Interviewer: Which surface of the target does this antibody Fv cover?

Designer: A helical face of bacterial small ribosomal subunit protein bS20, where small and hydrophobic side chains lie among polar and basic ones. None of these binders has been made or tested, so the structures and binding effects are all predictions.

Interviewer: The target sequence is: MANIKSAKKRAKQSEKNRIQNLSRKTAIKTAVKKVLVAIDKKTSIEETQALLSDVAAKLARAKGKNLIHRNTASRKLSRLAKRVNKFVTEQSAQA

The starting heavy and light chains are: VH: EVQLQQSGAELVRPGASVKLSCTTSGFTAIIPYIHWVKQRPEQGLEWIGRLDSRDGSIKYDPKFQGKATITVDTSSNTAYLHLSSLTSEDTAVYYCDGLRPLISISYWGPGTSVTVSS VL: DIVMTQSPSSLTVTTGEKVTMTCKSSQSLYSSDKGIDLLTWYQQKPGQSPKLLIYWEFVPASGVPDRFTGSGSGTDFTLSISGVQAEDLAVYYCQNGSPDPRTFGAGTKLELK

This is the structural model for those sequences.
């Protein structure tokens, strides 16, 4: 039987986990926004690709921690990569 | 859209050499790496080596050192695969693959068939 | 050299079935610099050039249907097809996307009954 001390410890740990998971989700959202802003401002191809790689790493970590389902992570990244590929192609054609 | 074009089929005798070409219509900024891949009839894919078109560096699978030589002509956006001292083991389709590994850009050429026959 | 071992060598299935194939590498494909596994899957239909299917272990290339799913990490990777269709008849290759040489697995051939 969990006593009051044990229940209090589990509640504290549950809140810590919730804050960490929210932070990870916020970091992903921020990283995705950076890619979209880079495309909109026509930042260099190299910088935009590095930002996409950062999104990939964050999504891979979140997937591995079961914070996001594998299919959701893969679809988000695939759609974002498609937009980056379009940007890369358009920027190269204009040169 | 970026496309890779490869030279036509080759029928050659044992001991001869052959030079295969792979031309891209795109800029090197889109496709910095050109990879060469061998596929024997009814067999799997074998990586031969790659050219980094940005700095000209070349890497080979050790199995192909001495057999294959990769070169590039940047003025024509053409990479070459030279195969020497041909034997029946060199009978295969040879693909070039334009790759940008940080994003999902991969463009395979149609392949060049090389047949080594006496 | 990093050795890529695929299994099984072939699969015979009925349309609509779920298919799973594996790829094992002799060394970890995890890139600490990128925080991702550098494992690539290609699809080669009869008479065609290979085509990029999945990169970075789990990311489908443009135009790849949702039924294709990549999973795994480190040295153990899986490609799954949920509800195989006739157009999926191909040989599937995994490839080491980390340092050169970028070796291929021997392939898994997918056939219909």

Numbering is sequential along each chain, with binder residues marked heavy or light. How would heavy S104G change engagement with the target?

Designer: Predicted engagement is about the same, so the baseline stays. This CDR-H3 serine only grazes target N85, and glycine makes no lasting contact. Heavy I30 gains packing against target T89, without evident benefit.

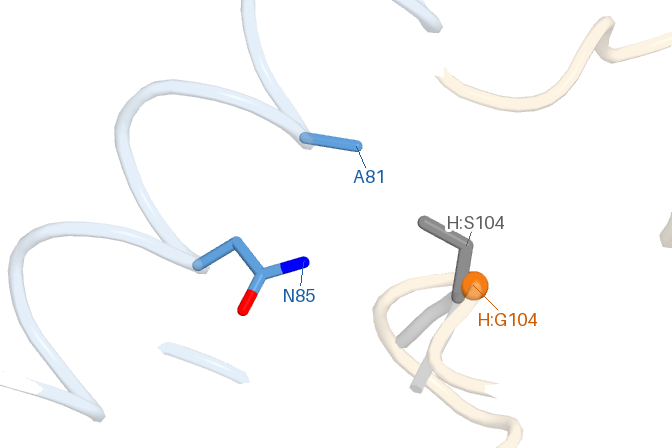
Heavy S104G near target A81 and N85, with the old side chain gray, the new one orange and target residues blue. Here and below, any dashes link polar atoms that lie close in one sampled model; some don't hold up in repeat predictions, and the text doesn't count them.

Interviewer: Is light V59A a tighter or looser binder than the baseline?

Designer: Neither, as modelled, and valine stays. In CDR-L2 it rests against target L77 and S78. Alanine reaches only L77, and light P60 loses its backbone hydrogen bond to target S78, but these losses appear tolerable.

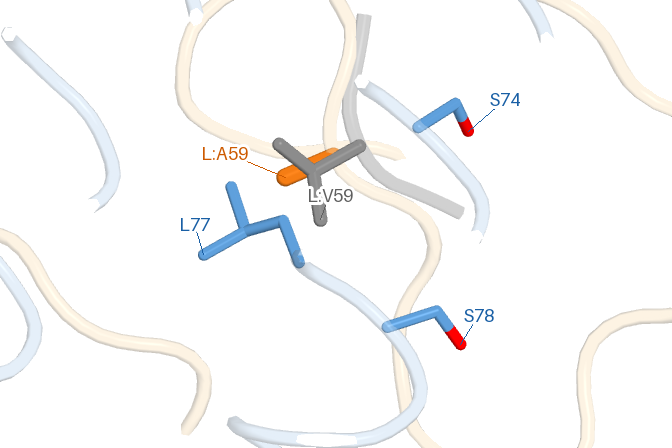
Light V59A beside target S74, L77 and S78.

Interviewer: Should we expect improvement from heavy I103Y/light W56F?

Designer: No, expect a large decline. Heavy I103 fits against target Q49, L52, V84 and V88, while light W56 covers target A56 and L77. The mutant cannot be placed reliably. Tyrosine may crowd one patch, or phenylalanine underfill the other, but their effects are inseparable here.

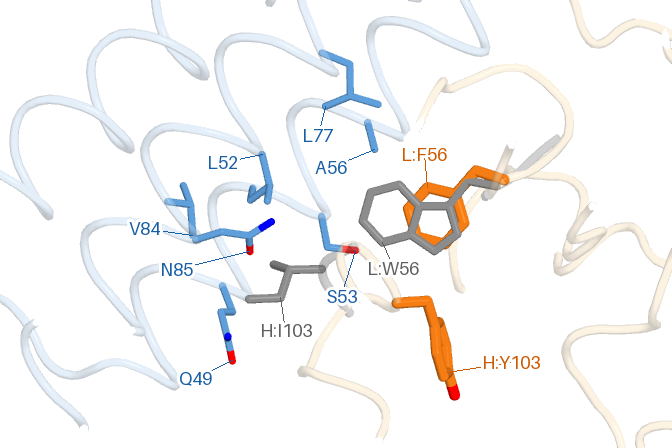
Heavy I103Y/light W56F among target Q49, L52, A56, L77 and V84.

Interviewer: Heavy F27Q/light G35M: keep or toss?

Designer: Toss, as predicted binding worsens. Heavy F27 in CDR-H1 touches target S92, and light G35 in CDR-L1 skims target A57 and A60. The mutant's placement is uncertain, so lost aromatic packing and crowding by methionine are only possibilities.

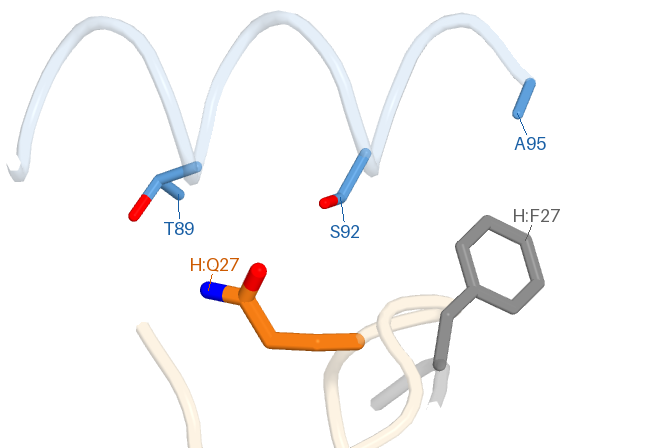
Heavy F27Q, overlaid on the baseline pose, near target T89, S92 and A95.

Interviewer: Explain what light G35S/F58R does to binding.

Designer: It severely impairs predicted binding. Light F58 in CDR-L2 nestles against target L59, A60, K63, A73 and S74. No dependable arrangement emerges for the mutant. Replacing that ring with a positive charge near a lysine could be costly, though the serine may contribute.

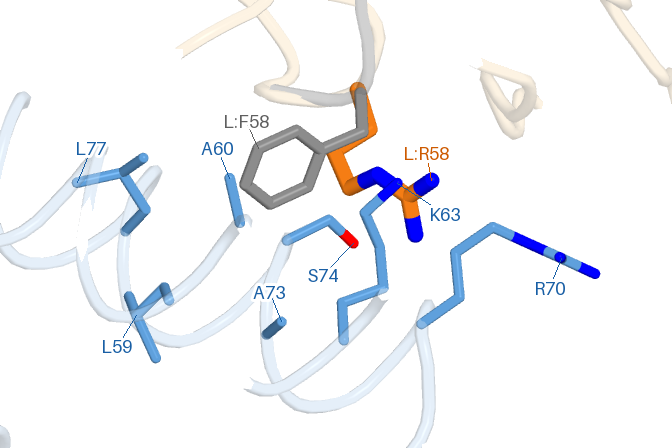
Light F58R, overlaid on the baseline pose, among target A60, K63, A73 and S74.

Interviewer: How does light P60R affect the thermodynamic favourability of binding?

Designer: It is predicted to go up, and this mutant becomes the baseline. Proline leans on target S74 and S78, with a backbone hydrogen bond to S78. Arginine has backbone bonds to both, light F58 gains one to target S74, and heavy I30 meets target T89. Proline lacks a backbone NH and restricts the loop, so replacing it may help the bonding, despite arginine's nearness to positively charged target R75.

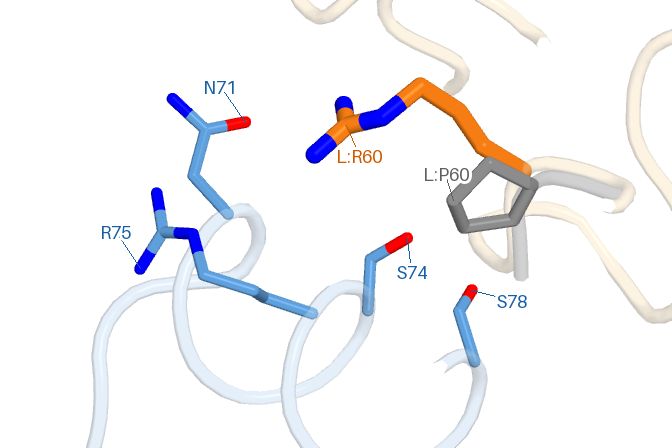
Light P60R beside target N71, S74, R75 and S78.

Interviewer: How would light K34Y/R60S change engagement?

Designer: It weakens modelled engagement. Serine keeps both backbone bonds and removes the like charge near target R75. Light K34 only brushes target A57, tyrosine brushes S53 too, and heavy I103 gains target L52. These contacts don't explain the decline, and either change could be responsible.

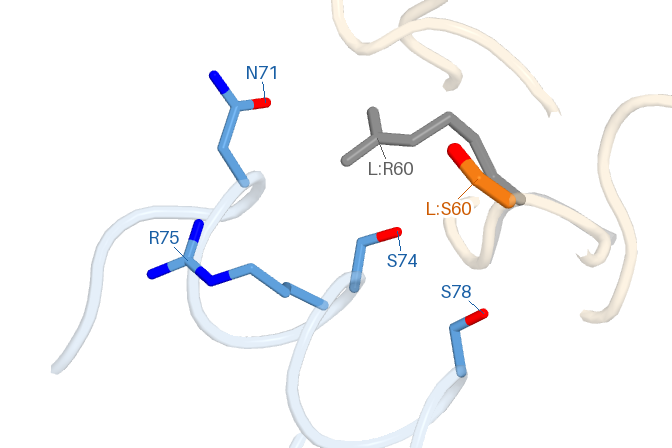
Light R60S beside target N71, S74, R75 and S78.

Interviewer: Is light F58T tighter or looser?

Designer: Much looser, by prediction. The baseline's ring contacts target A60, K63, A73 and S74, whereas the mutant has no trustworthy placement. This isolated change shows that the position matters, probably because short, polar threonine cannot cover the same surface.

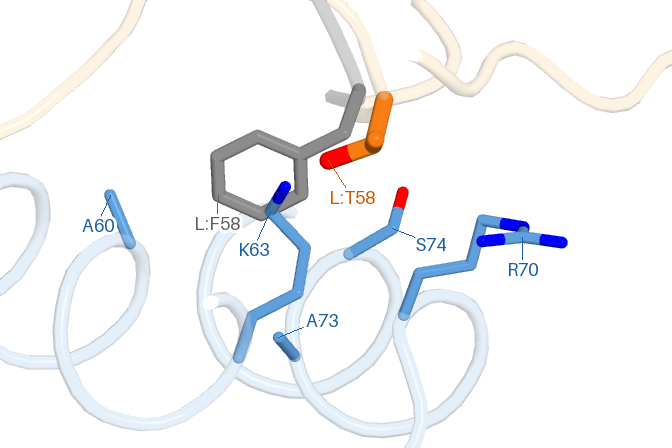
Light F58T, overlaid on the baseline pose, near target A60, K63, A73 and S74.

Interviewer: Would heavy R54I improve the binder?

Designer: No, expect a steep decline. Neither residue at this CDR-H2 position holds a target contact. Elsewhere, heavy R100 trades its hydrogen bond with target Q49 for bonds with N85 and T89, heavy I103 exchanges target V88 for L52, and heavy I30 loses target T89. That suggests an indirect effect on how the heavy loops sit.

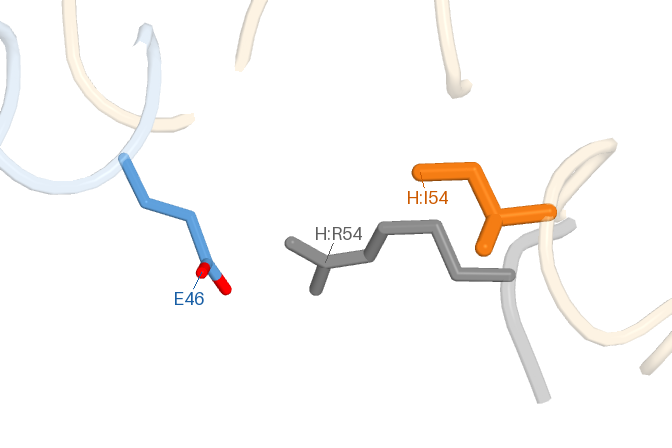
Heavy R54I with target E46.

Interviewer: Keep or toss light F58W?

Designer: Toss, since computed binding is far worse. Tryptophan retains phenylalanine's packing partners and adds target L59 and L77, while light I36 gains target A57. However, the position's backbone bond to target S74 disappears, as do light R60's bond to target S78 and light S71's contact with target R70. The larger ring may displace the loop.

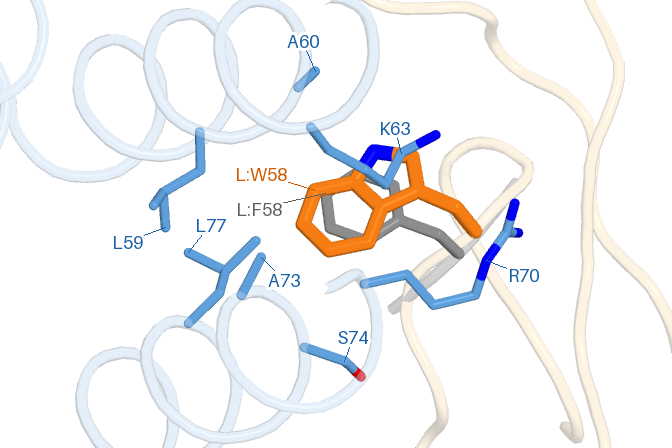
Light F58W among target L59, A60, K63, A73, S74 and L77.

Interviewer: What does heavy F27D/light E57Y do to binding?

Designer: It greatly impairs predicted binding, leaving no reliable pose. Heavy F27 has no stable target contact in this baseline, but light E57 forms a salt bridge with target K63. Losing that charge pair is a plausible cause, although the aspartate could also hurt.

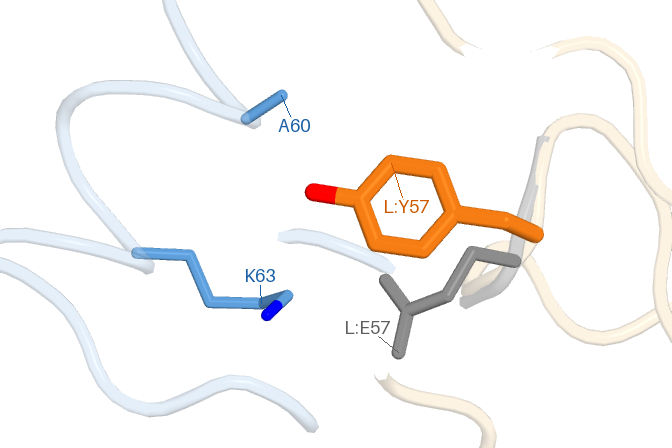
Light E57Y near target A60 and K63.

Interviewer: How is the favourability of binding affected by light G35S/F58L?

Designer: It falls sharply in the prediction. Serine grazes target A57 and R61 instead of A57 and A60. Leucine keeps the backbone bond to target S74 but swaps K63 for L77. Light R60 loses its bond to target S74, and light K18 approaches like-charged target R70. New packing by light I36 and W56 apparently cannot compensate. Leucine may be a poor substitute for a flat ring, but serine's role is unresolved.

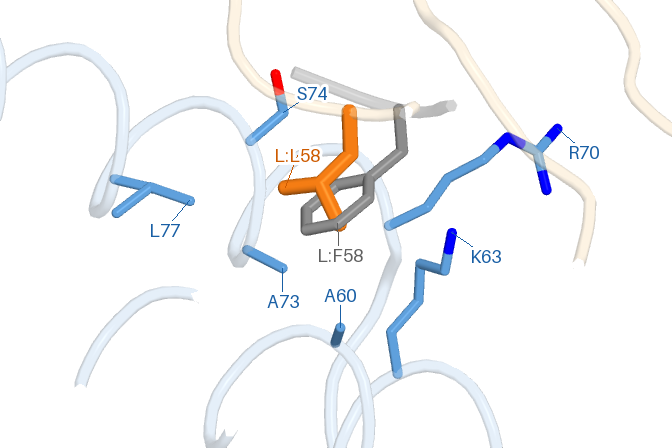
Light F58L among target A60, K63, A73, S74 and L77.

Interviewer: How would heavy I103V/I105K alter engagement?

Designer: Expected engagement weakens. Valine gains target L52 but loses Q49, V88 and a backbone bond to N85. Lysine touches target N85, as isoleucine does. Heavy R100 shifts its hydrogen bond from target Q49 to N85, and light D66 gains a salt bridge with target R75. Valine's shorter reach may matter, as may lysine's charge.

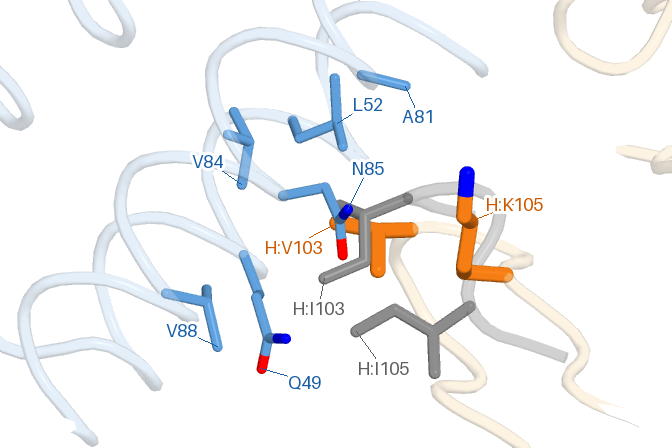
Heavy I103V/I105K near target Q49, L52, V84, N85 and V88.

Interviewer: Is heavy I105M/light K34R tighter or looser than the baseline?

Designer: Tighter, as predicted, and both changes carry forward. Methionine still lies against target N85, and arginine skims target S53 as well as A57. Heavy A29 gains a backbone hydrogen bond to target S92, and light D66 a salt bridge with target R75. The benefit may come from the overall fit, and neither change can take sole credit.

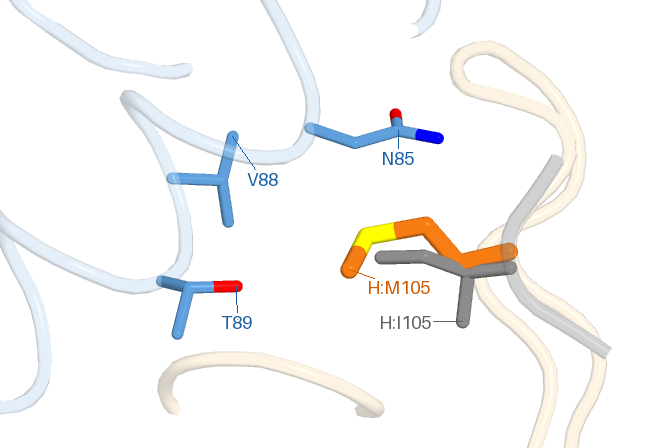
Heavy I105M beside target N85, V88 and T89.

Interviewer: On this baseline, should we expect heavy S104G to help?

Designer: No, expect a decline. Neither residue steadily contacts the target, but heavy A29 loses its bond to target S92. The same change is neutral in the starting design, so any cost of glycine's flexibility seems to depend on its surroundings.

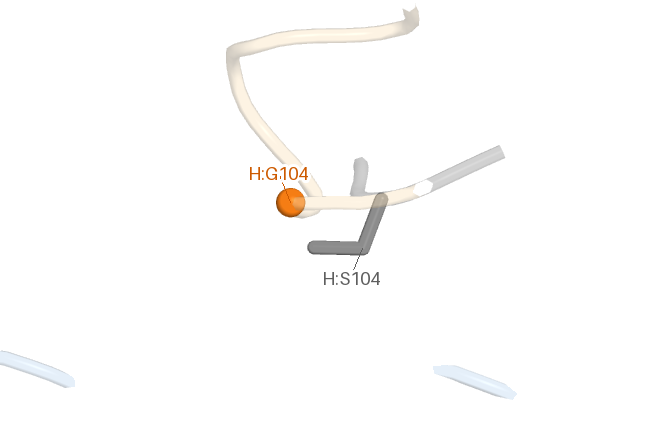
Heavy S104G, with no target residue close enough to draw.

Interviewer: Which design comes out best overall?

Designer: The one carrying heavy I105M and light K34R/P60R: VH: EVQLQQSGAELVRPGASVKLSCTTSGFTAIIPYIHWVKQRPEQGLEWIGRLDSRDGSIKYDPKFQGKATITVDTSSNTAYLHLSSLTSEDTAVYYCDGLRPLISMSYWGPGTSVTVSS VL: DIVMTQSPSSLTVTTGEKVTMTCKSSQSLYSSDRGIDLLTWYQQKPGQSPKLLIYWEFVRASGVPDRFTGSGSGTDFTLSISGVQAEDLAVYYCQNGSPDPRTFGAGTKLELK

Its predicted binding is far better than the starting design's, with moderate confidence in the modelled interface.

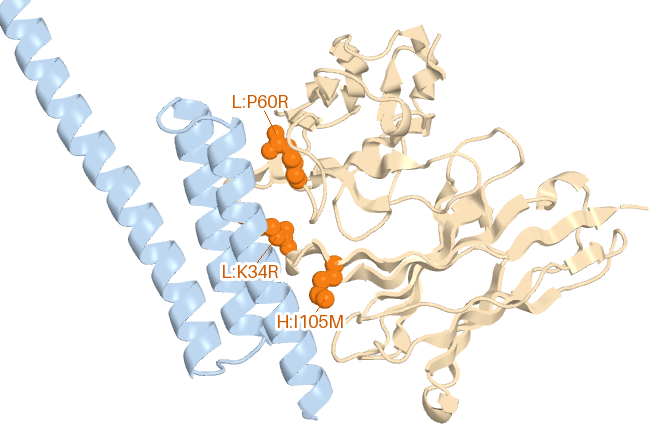
The whole final complex, with the target pale blue, the binder pale orange and side chains that differ from the start as orange spheres.

Interviewer: What does this target want from a binder?

Designer: The predictions favour a closely fitted CDR-L2. Light F58 suits the patch around target A60, K63, A73 and S74. Beside it, aromatic light W56 covers target L52, A56 and L77, and acidic light E57 pairs with target K63. Arginine is preferred over proline at light 60, where it hydrogen-bonds to target N71, S74 and S78 in the final design.

On the heavy side, they favour R100 bonding to target Q49, hydrophobic heavy I103 against target Q49 and V84, and heavy M105 against target N85, accompanied by light R34.

They argue against shrinking or enlarging light F58, and, less directly, against resizing heavy I103 or removing light E57's charge. They also favour retaining heavy R54 and S104, even though neither holds a direct contact.